Antibody recognition of a MoaD/ThiS family protein from Hellea

Target sequence: MITILFFGNLGDIFPTMEISLPPSVITIEDLTLWLSENMFISEKTLLKKGNRISINKNIITGNVSLKDGDEIAFMSPLSGG

Starting antibody Fv: VH: EVQLLESGPELVRLGASVKVSCKASGYTFTSYAIYWVKQSHGKSLEWIGYIIPYFDSASYNQKFKGKATLTVDKSSSTAFMHLNSLTSEDSAVYYCARREVSEEKMVLKDYWGQGTSVTVSS VL: DIVMTQAAPSVPVTPGESVSISCRSSKSLLFEDGNIYLYWFLQRPGQSPQLLIYRNSNRASGVPDRFSGSGSGTAFTLRISKVEAEDVGVYYCMQNYEDSRTFGGGTKLDVK

Predicted complex (target, then binder):
């Protein structure tokens, strides 16, 4: 079970999610593909230039591994929707 | 196994409404969007829109705004498409579908309902 | 809306030969992440559509490696090498670049 949070403009569009990860979703890049293709939460929206990702309140770069209980936040620098 | 079972054929009058169901089984219903595709006789596919059961929120292609309404019933794992103010141009086969990332590999697969034939008659 | 064009409505082919099916988009499907949001579907006679290729060149699960996708910008090709009788059907390209998805008109593969 992981928690996915959305902040900034993203928070105006998407509410908080709690989901069970499929076994194939191991990394943050796997998660973004899964969200985009399974739920139509577009990678183009989540990973737009200037957006940031945190895991357990730590800003990440690169393709970081996920574990059960993680809190993932997608953060837009712009406000409004 | 994943299945999407659509409701049976519909014969409806001009100006009436129709509701097509898509019962999902074999997976966690809320974790996957369901999208709908129209296919008129001998013509191409048209994307209608999708609904995300987790959010209970739908998005529509411009052509179908005001024509189609997508809803879900989470307790029965069923998606619905409502078409209003039917005309002869609404006669088509309507598919529900979903995509997934494979459980064993990060590779896509899709699943489609068998299609629901809607015939609009005067 | 992005217009998807498949100029050939049908293509005849003999089993064992190779064929290419073309698709063109009115707008580039390349996003800044390097992904090309072009998808291919097959609809066999009497069946529902099925995904063949996603994001230009990736084969969907269970799709044989004789199917390959390529292209960039606005011009795309589905190649089928060593065509088999079971490959008969209508092939559709689709753009997944905009939320308002659109399909091409389809190309029927007529396997002799």
């Amino acid at each position: 079970m992981i928690t996915i949070l959305f902040f900034g403009n993203l928070g105006d569009i998407f509410p908080t999610m709690e989901i069970s990860l499929p076994p194939s979703v191991i990394t943050i890049e796997d998660l973004t593909l899964w969200l985009s293709e399974n739920m139509f939460i577009s990678e183009k929206t989540l990973l737009k230039k200037g957006n940031r990702i945190s895991i357990n309140k730590n800003i990440i770069t690169g393709n970081v591994s996920l574990k059960d209980g993680d809190e993932i936040a997608f953060m837009s620098p712009l406000s409004g929707g | 196994e994943v299945q999407l079972l659509e409701s049976g054929p519909e014969l409806v009058r001009l100006g009436a409404s129709v509701k097509v169901s898509c019962k999902a089984s074999g997976y966690t219903f809320t974790s996957y969007a369901i999208y709908w595709v129209k296919q008129s006789h001998g013509k191409s596919l048209e994307w209608i829109g999708y609904i995300i059961p987790y959010f209970d929120s739908a998005s529509y292609n411009q052509k179908f705004k005001g024509k189609a309404t997508l809803t879900v019933d989470k307790s029965s794992s069923t998606a619905f498409m409502h078409l209003n103010s039917l005309t002869s141009e609404d006669s088509a086969v309507y598919y529900c579908a979903r995509r997934e990332v494979s459980e064993e590999k990060m590779v896509l697969k899709d699943y489609w309902g068998q299609g629901t034939s809607v015939t609009v008659s005067s | 809306d992005i217009v998807m064009t498949q100029a050939a409505p049908s293509v005849p082919v003999t089993p064992g030969e190779s064929v290419s099916i073309s698709c063109r988009s009115s707008k580039s499907l390349l996003f800044e992440d390097g992904n090309i949001y072009l998808y291919w579907f097959l609809q066999r006679p009497g069946q529902s559509p099925q995904l063949l290729i996603y994001r230009n060149s990736n084969r969907a699960s269970g799709v044989p490696d004789r199917f390959s996708g390529s292209g960039s910008g606005t011009a795309f090709t589905l190649r089928i090498s060593k065509v088999e009788a079971e490959d008969v059907g209508v092939y559709y390209c689709m753009q997944n670049y905009e939320d308002s998805r659109t399909f091409g008109g389809g190309t029927k593969l007529d396997v002799k």

The site centred on the target's helical Trp34, Glu37, Asn38 and Met39 and the adjoining Phe40, flanked by a hydrophobic patch around Met17 and by charged Glu43 and Lys44. Every structure and binding outcome here was computed rather than measured.

Antibody residues are marked HC (heavy chain) or LC (light chain), and unmarked residues are the target's. Numbering is sequential along each chain. Each variant was compared with the parent, the best design up to that point.

1. The first variant changed HC tyrosine 35 to asparagine, HC phenylalanine 55 to glycine and LC arginine 101 to threonine. HC Phe55 had covered Phe14, Pro15, Met17 and Ile41; the others touched Phe40. The combination was a predicted loser, and the parent stayed. Of the three, only HC Asn35 held contact, suggesting that too much packing had been removed.

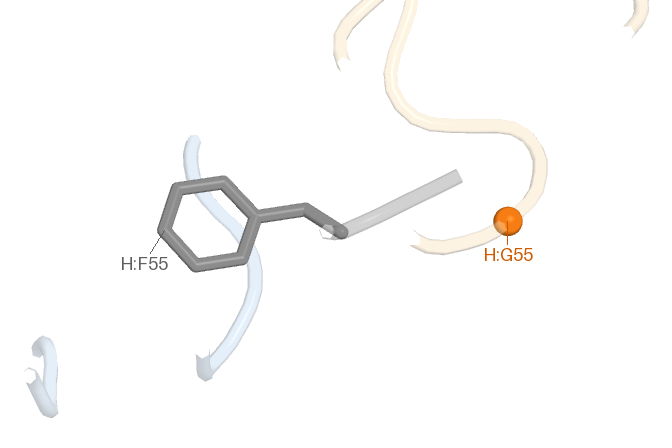
HC phenylalanine 55 to glycine, old binder overlaid on the new pose, with old in gray, new in orange and no target residue (blue in other close-ups) near enough to draw. In every panel, a dashed line is a polar contact in that particular model; the text goes by what most predictions agree on, which may be fewer bonds.

2. Next came HC tyrosine 32 to histidine, HC serine 57 to isoleucine and LC glutamate 32 to tyrosine. The tyrosine had rested on Asn38, the serine lacked steady contact, and the glutamate grazed Lys49. Modelled complex formation was favored, making this the parent. HC His32 hydrogen-bonded to Asn38, HC Ile57 brushed Ile13, and LC Tyr32 lay against Lys49, bonding to its backbone and Leu47's. The added hydrogen bonds plausibly helped, though no mutation was isolated.

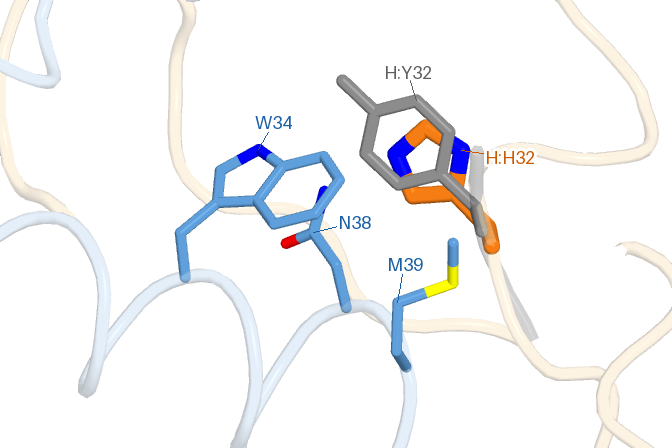
HC tyrosine 32 to histidine, with Trp34, Asn38 and Met39.

3. HC serine 31 to leucine replaced a residue that skimmed Trp34, Asn38 and Met39. The change was predicted to enhance affinity and was carried forward. Leucine settled against Trp34, probably burying more of the indole than small, polar serine could.

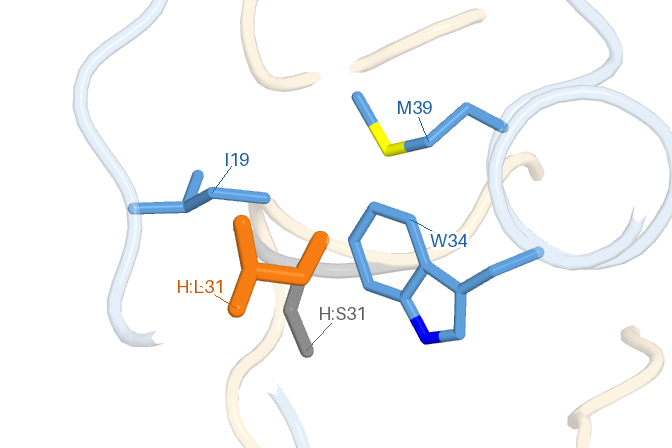
HC serine 31 to leucine, with Ile19, Trp34 and Met39.

4. LC arginine 101 to tyrosine altered a glancing contact with Phe40. This variant was expected to bind less tightly and was dropped. Tyrosine met Phe40, but LC Tyr97 lost its packing and backbone hydrogen bond with Lys44, so the ring may have unsettled its own loop.

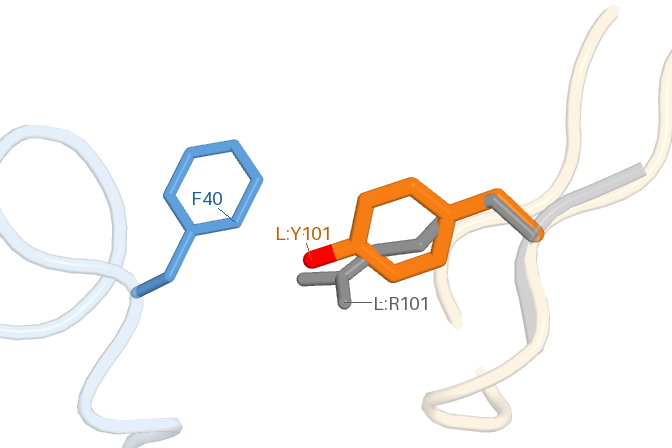
LC arginine 101 to tyrosine, with Phe40.

5. HC arginine 99 to glutamate replaced a residue that formed a salt bridge with Glu37 and touched Phe40. Here predicted binding fell sharply, and the parent stood. Glutamate still reached Phe40 but placed a negative charge beside Glu37, making repulsion the likely cause.

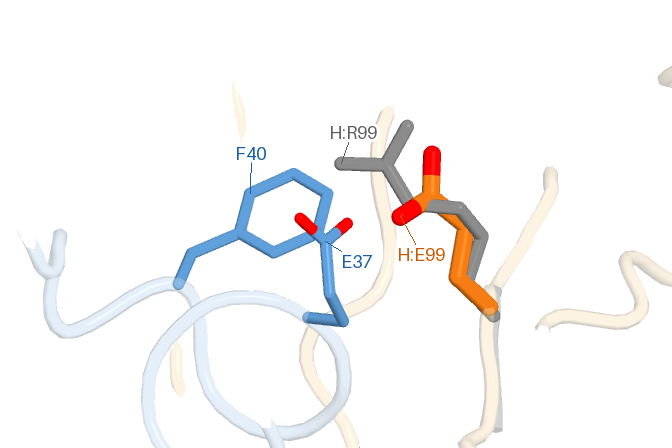
HC arginine 99 to glutamate, with Glu37 and Phe40.

6. LC tyrosine 97 to phenylalanine removed the hydroxyl from a residue that held Lys44 by packing and a backbone hydrogen bond. Computed binding was essentially unchanged, and tyrosine stayed. Both contacts survived, so the hydroxyl seemed dispensable.

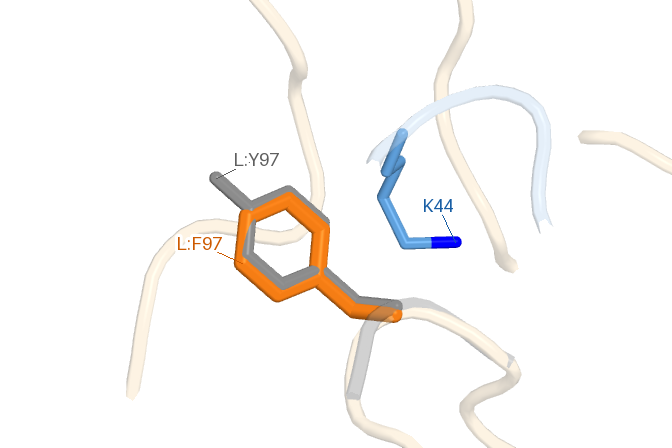
LC tyrosine 97 to phenylalanine, with Lys44.

7. HC valine 101 to tryptophan accompanied HC glutamate 103 to histidine. Valine had touched Trp34, and their backbones bonded to Asn38 and Ser24, respectively. The pair was a loser in the prediction and was discarded. Tryptophan shifted to Leu33, while histidine spread over Ser24, Val25, Asp30 and Trp34. Hydrogen bonds from HC His32 and HC Ser102 disappeared, perhaps displaced by the added bulk.

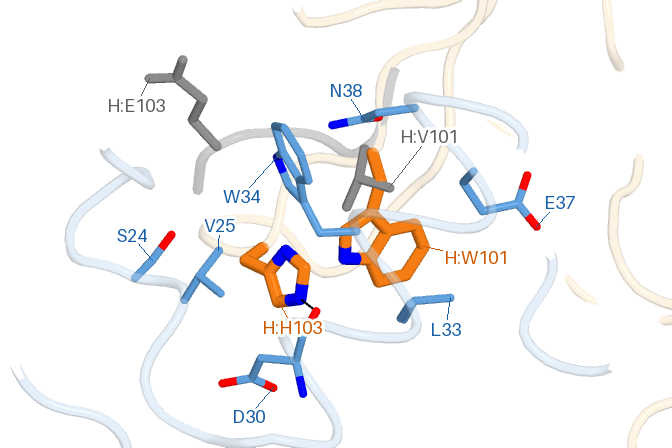
HC valine 101 to tryptophan and HC glutamate 103 to histidine, old binder overlaid on the new pose, with Ser24, Asp30, Leu33 and Trp34.

8. HC tyrosine 50 to arginine was paired with LC aspartate 33 to asparagine. The tyrosine had leaned on Phe40, and the aspartate lay near like-charged Glu43. Together they favored the modelled complex and became the parent. Arginine kept the packing and bonded to the Phe40 backbone, while asparagine hydrogen-bonded to Glu43. Relieved repulsion and added bonding could both have contributed, although HC Leu31 loosened from Trp34.

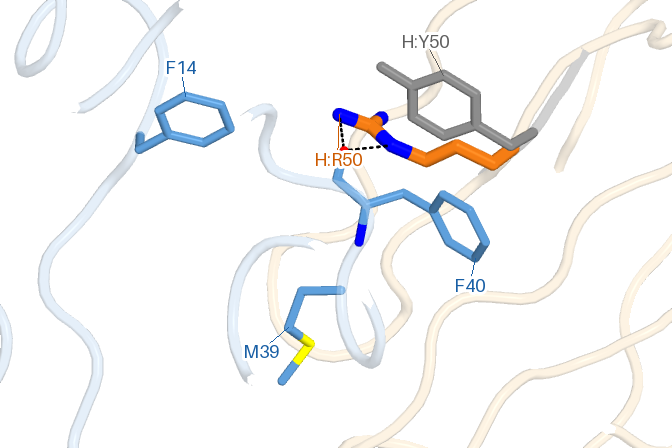
HC tyrosine 50 to arginine, with Phe14, Met39 and Phe40.

9. This variant combined HC isoleucine 52 to leucine, LC tyrosine 97 to glutamine and LC aspartate 99 to threonine. The originals had touched Met39 and Ile41, rested on Lys44, and grazed Ser42 and Thr45, respectively. Predicted affinity was reduced, and the parent remained. Leucine preserved its contacts, but glutamine only brushed Lys44 and threonine disengaged. Losing the ring against lysine's aliphatic stem may have mattered.

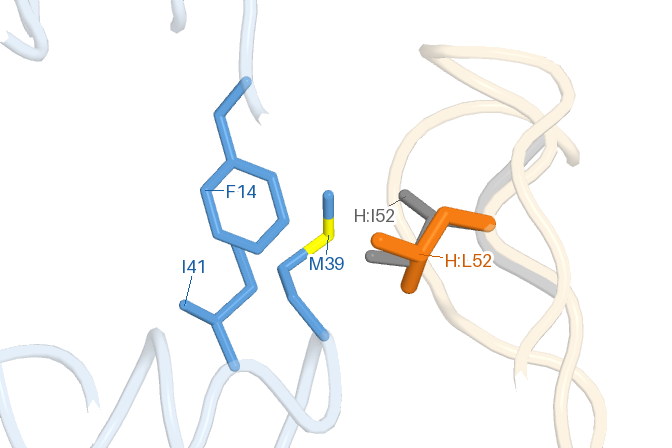
HC isoleucine 52 to leucine, with Phe14, Met39 and Ile41.

10. HC alanine 33 to leucine joined LC phenylalanine 31 to glutamine and LC arginine 101 to proline. Alanine had bonded backbone to backbone with Asn38 beside Met39 and Phe40, phenylalanine covered Lys44 and Leu47, and arginine touched Phe40. The variant was expected to bind far less tightly and was rejected. Leucine lost the Asn38 bond, possibly through crowding; glutamine traded packing for a bond to the Glu43 backbone; proline left Phe40. Any of these could have contributed.

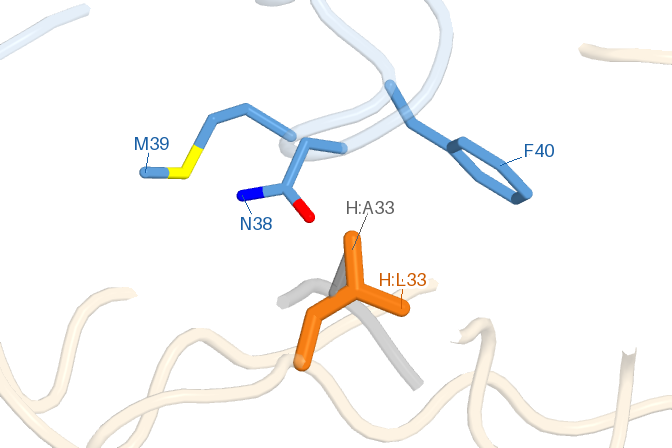
HC alanine 33 to leucine, with Asn38, Met39 and Phe40.

11. Three HC mutations followed: phenylalanine 55 to isoleucine, arginine 99 to asparagine and valine 101 to isoleucine. The originals had engaged the Phe14 patch, Glu37 and Trp34, respectively. Here modelled binding held about steady, and the parent stayed. HC Ile55 kept Pro15 and Met17, HC Ile101 retained valine's contacts, and asparagine bonded to the Glu37 backbone. The salt bridge thus seemed replaceable, at least in this combination.

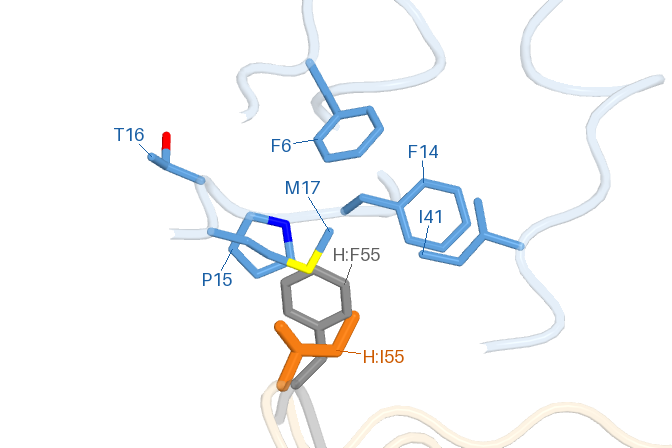
HC phenylalanine 55 to isoleucine, with Phe14, Pro15 and Met17.

12. HC phenylalanine 55 to aspartate came with LC aspartate 99 to proline. The ring had covered Phe14, Pro15 and Met17; the original aspartate grazed Ser42 and Thr45. Computed binding worsened, so neither was kept. HC Asp55 reached only Pro15, and proline made no steady contact. A carboxylate probably suited this nonpolar patch poorly.

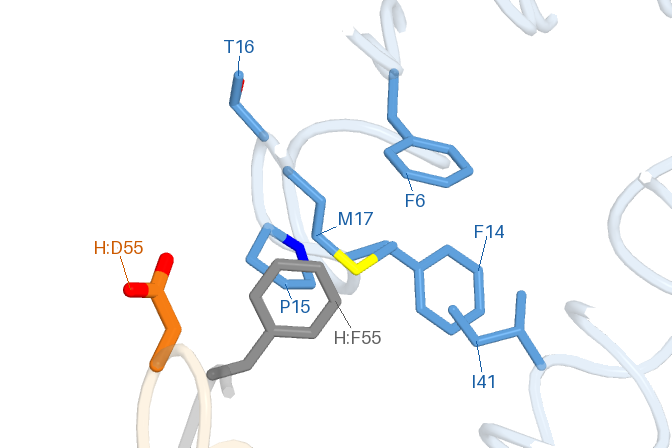
HC phenylalanine 55 to aspartate, with Phe14, Pro15 and Met17.

13. HC phenylalanine 55 to valine, HC valine 101 to methionine and LC phenylalanine 31 to tryptophan altered contacts with the Phe14 patch, Trp34, and Lys44 and Leu47, respectively. The trio was a predicted loser and was set aside. Valine missed Phe14, whereas methionine added Leu33 and Glu37 and tryptophan added Glu43. These contacts did not readily explain the result.

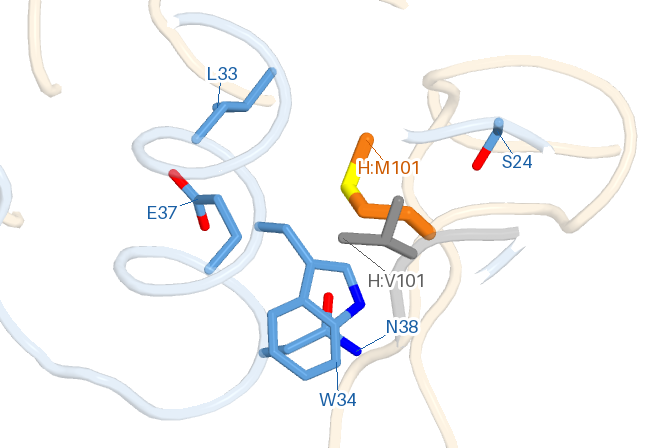
HC valine 101 to methionine, with Leu33, Trp34, Glu37 and Asn38.

14. HC leucine 31 to glutamate was combined with HC arginine 50 to tyrosine, a reversion, and LC arginine 101 to tyrosine. Leucine had skimmed Ile19, Trp34, Asn38 and Met39; both arginines touched Phe40. Modelled complex formation was disfavored, and the parent stood. Direct contacts persisted, including the bond to the Phe40 backbone. LC Tyr101, unfavorable alone earlier, was one suspect; glutamate's charge among largely nonpolar neighbours was another.

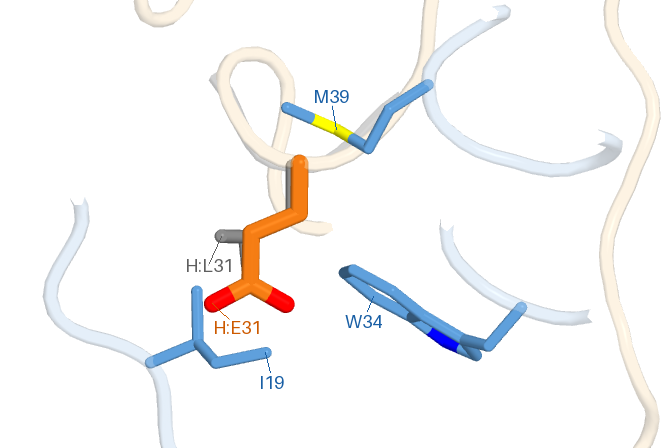
HC leucine 31 to glutamate, with Ile19, Trp34 and Met39.

15. HC tyrosine 54 to arginine replaced a residue that lay on Met17 and bonded to the Glu18 backbone. The change was predicted to reduce affinity and was dropped. Arginine kept the bond but lost Met17, and HC Phe55 left Phe14, suggesting that the ring's packing mattered.

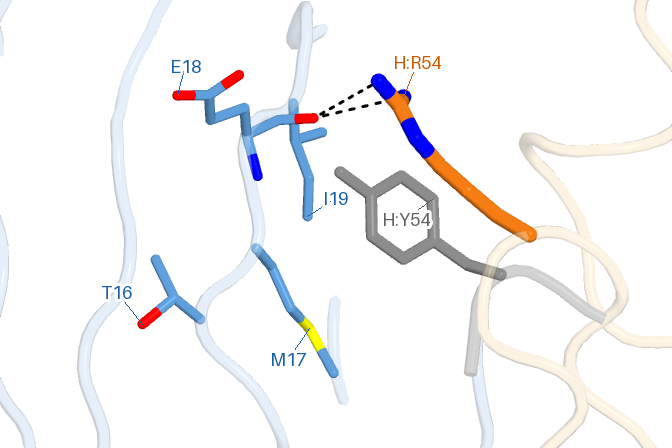
HC tyrosine 54 to arginine, with Met17, Glu18 and Ile19.

16. HC glutamate 100 to aspartate shortened a residue that just reached Asn38. This variant was expected to bind about as tightly as the parent, which was retained. Aspartate was equally peripheral, probably explaining the indifference.

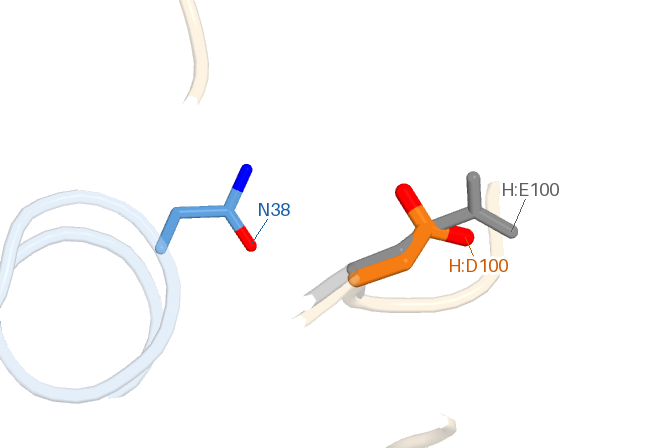
HC glutamate 100 to aspartate, with Asn38.

17. HC isoleucine 57 to phenylalanine accompanied HC valine 101 to histidine. Isoleucine had brushed Ile13 and Pro15; valine touched Trp34 and bonded through its backbone to Asn38. Here predicted binding fell, and the parent remained. Phenylalanine met Ile13 and histidine added Glu37, but LC Arg55 lost its links to Ser36 and Glu43, perhaps because the larger residues shifted the fit.

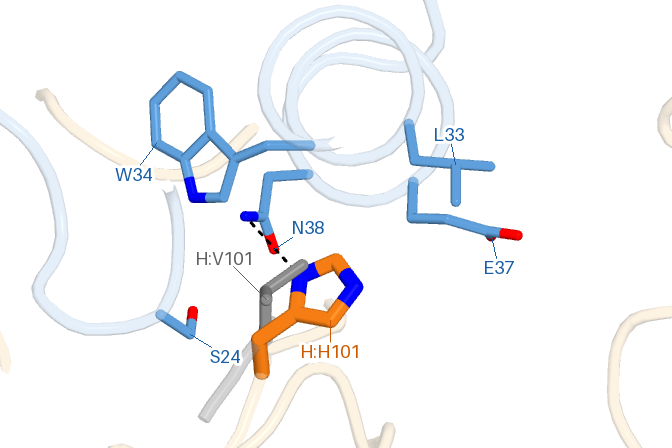
HC valine 101 to histidine, with Trp34, Glu37 and Asn38.

The best design was variant 8, carrying HC Leu31, HC His32, HC Arg50, HC Ile57, LC Tyr32 and LC Asn33. It was predicted to bind far better than the start, with a confidently modelled interface.

Final sequence: VH: EVQLLESGPELVRLGASVKVSCKASGYTFTLHAIYWVKQSHGKSLEWIGRIIPYFDIASYNQKFKGKATLTVDKSSSTAFMHLNSLTSEDSAVYYCARREVSEEKMVLKDYWGQGTSVTVSS VL: DIVMTQAAPSVPVTPGESVSISCRSSKSLLFYNGNIYLYWFLQRPGQSPQLLIYRNSNRASGVPDRFSGSGSGTAFTLRISKVEAEDVGVYYCMQNYEDSRTFGGGTKLDVK

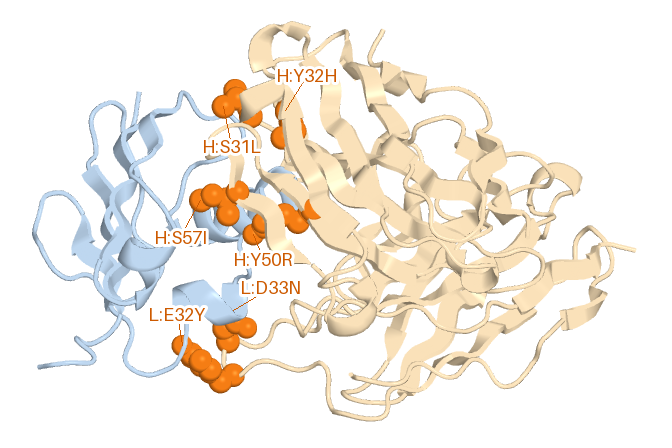
The final complex, with the target pale blue, the antibody pale orange and side chains differing from the start as orange spheres.

For this target, the predictions favored nonpolar cover for the Met17 patch, with tyrosine at HC 54 and a sizeable hydrophobe at HC 55. Around Trp34 and Asn38 they favored leucine at HC 31, histidine at HC 32, alanine at HC 33 and valine or isoleucine at HC 101. Phe40 was best enclosed by HC Tyr35, HC Trp47, HC Arg50 and LC Arg101, and the Lys44 to Lys49 stretch by aromatic rings at LC 31, 32 and 97. Glu37 and Glu43 suited cationic or neutral hydrogen-bond donors at HC 99, LC 33 and LC 55.

Many of these preferences came from combined mutations and remained tentative. The predictions argued most clearly against a negative charge beside Glu37, and also against stripping hydrophobic cover, placing methionine or rings at HC 101, or replacing LC Arg101.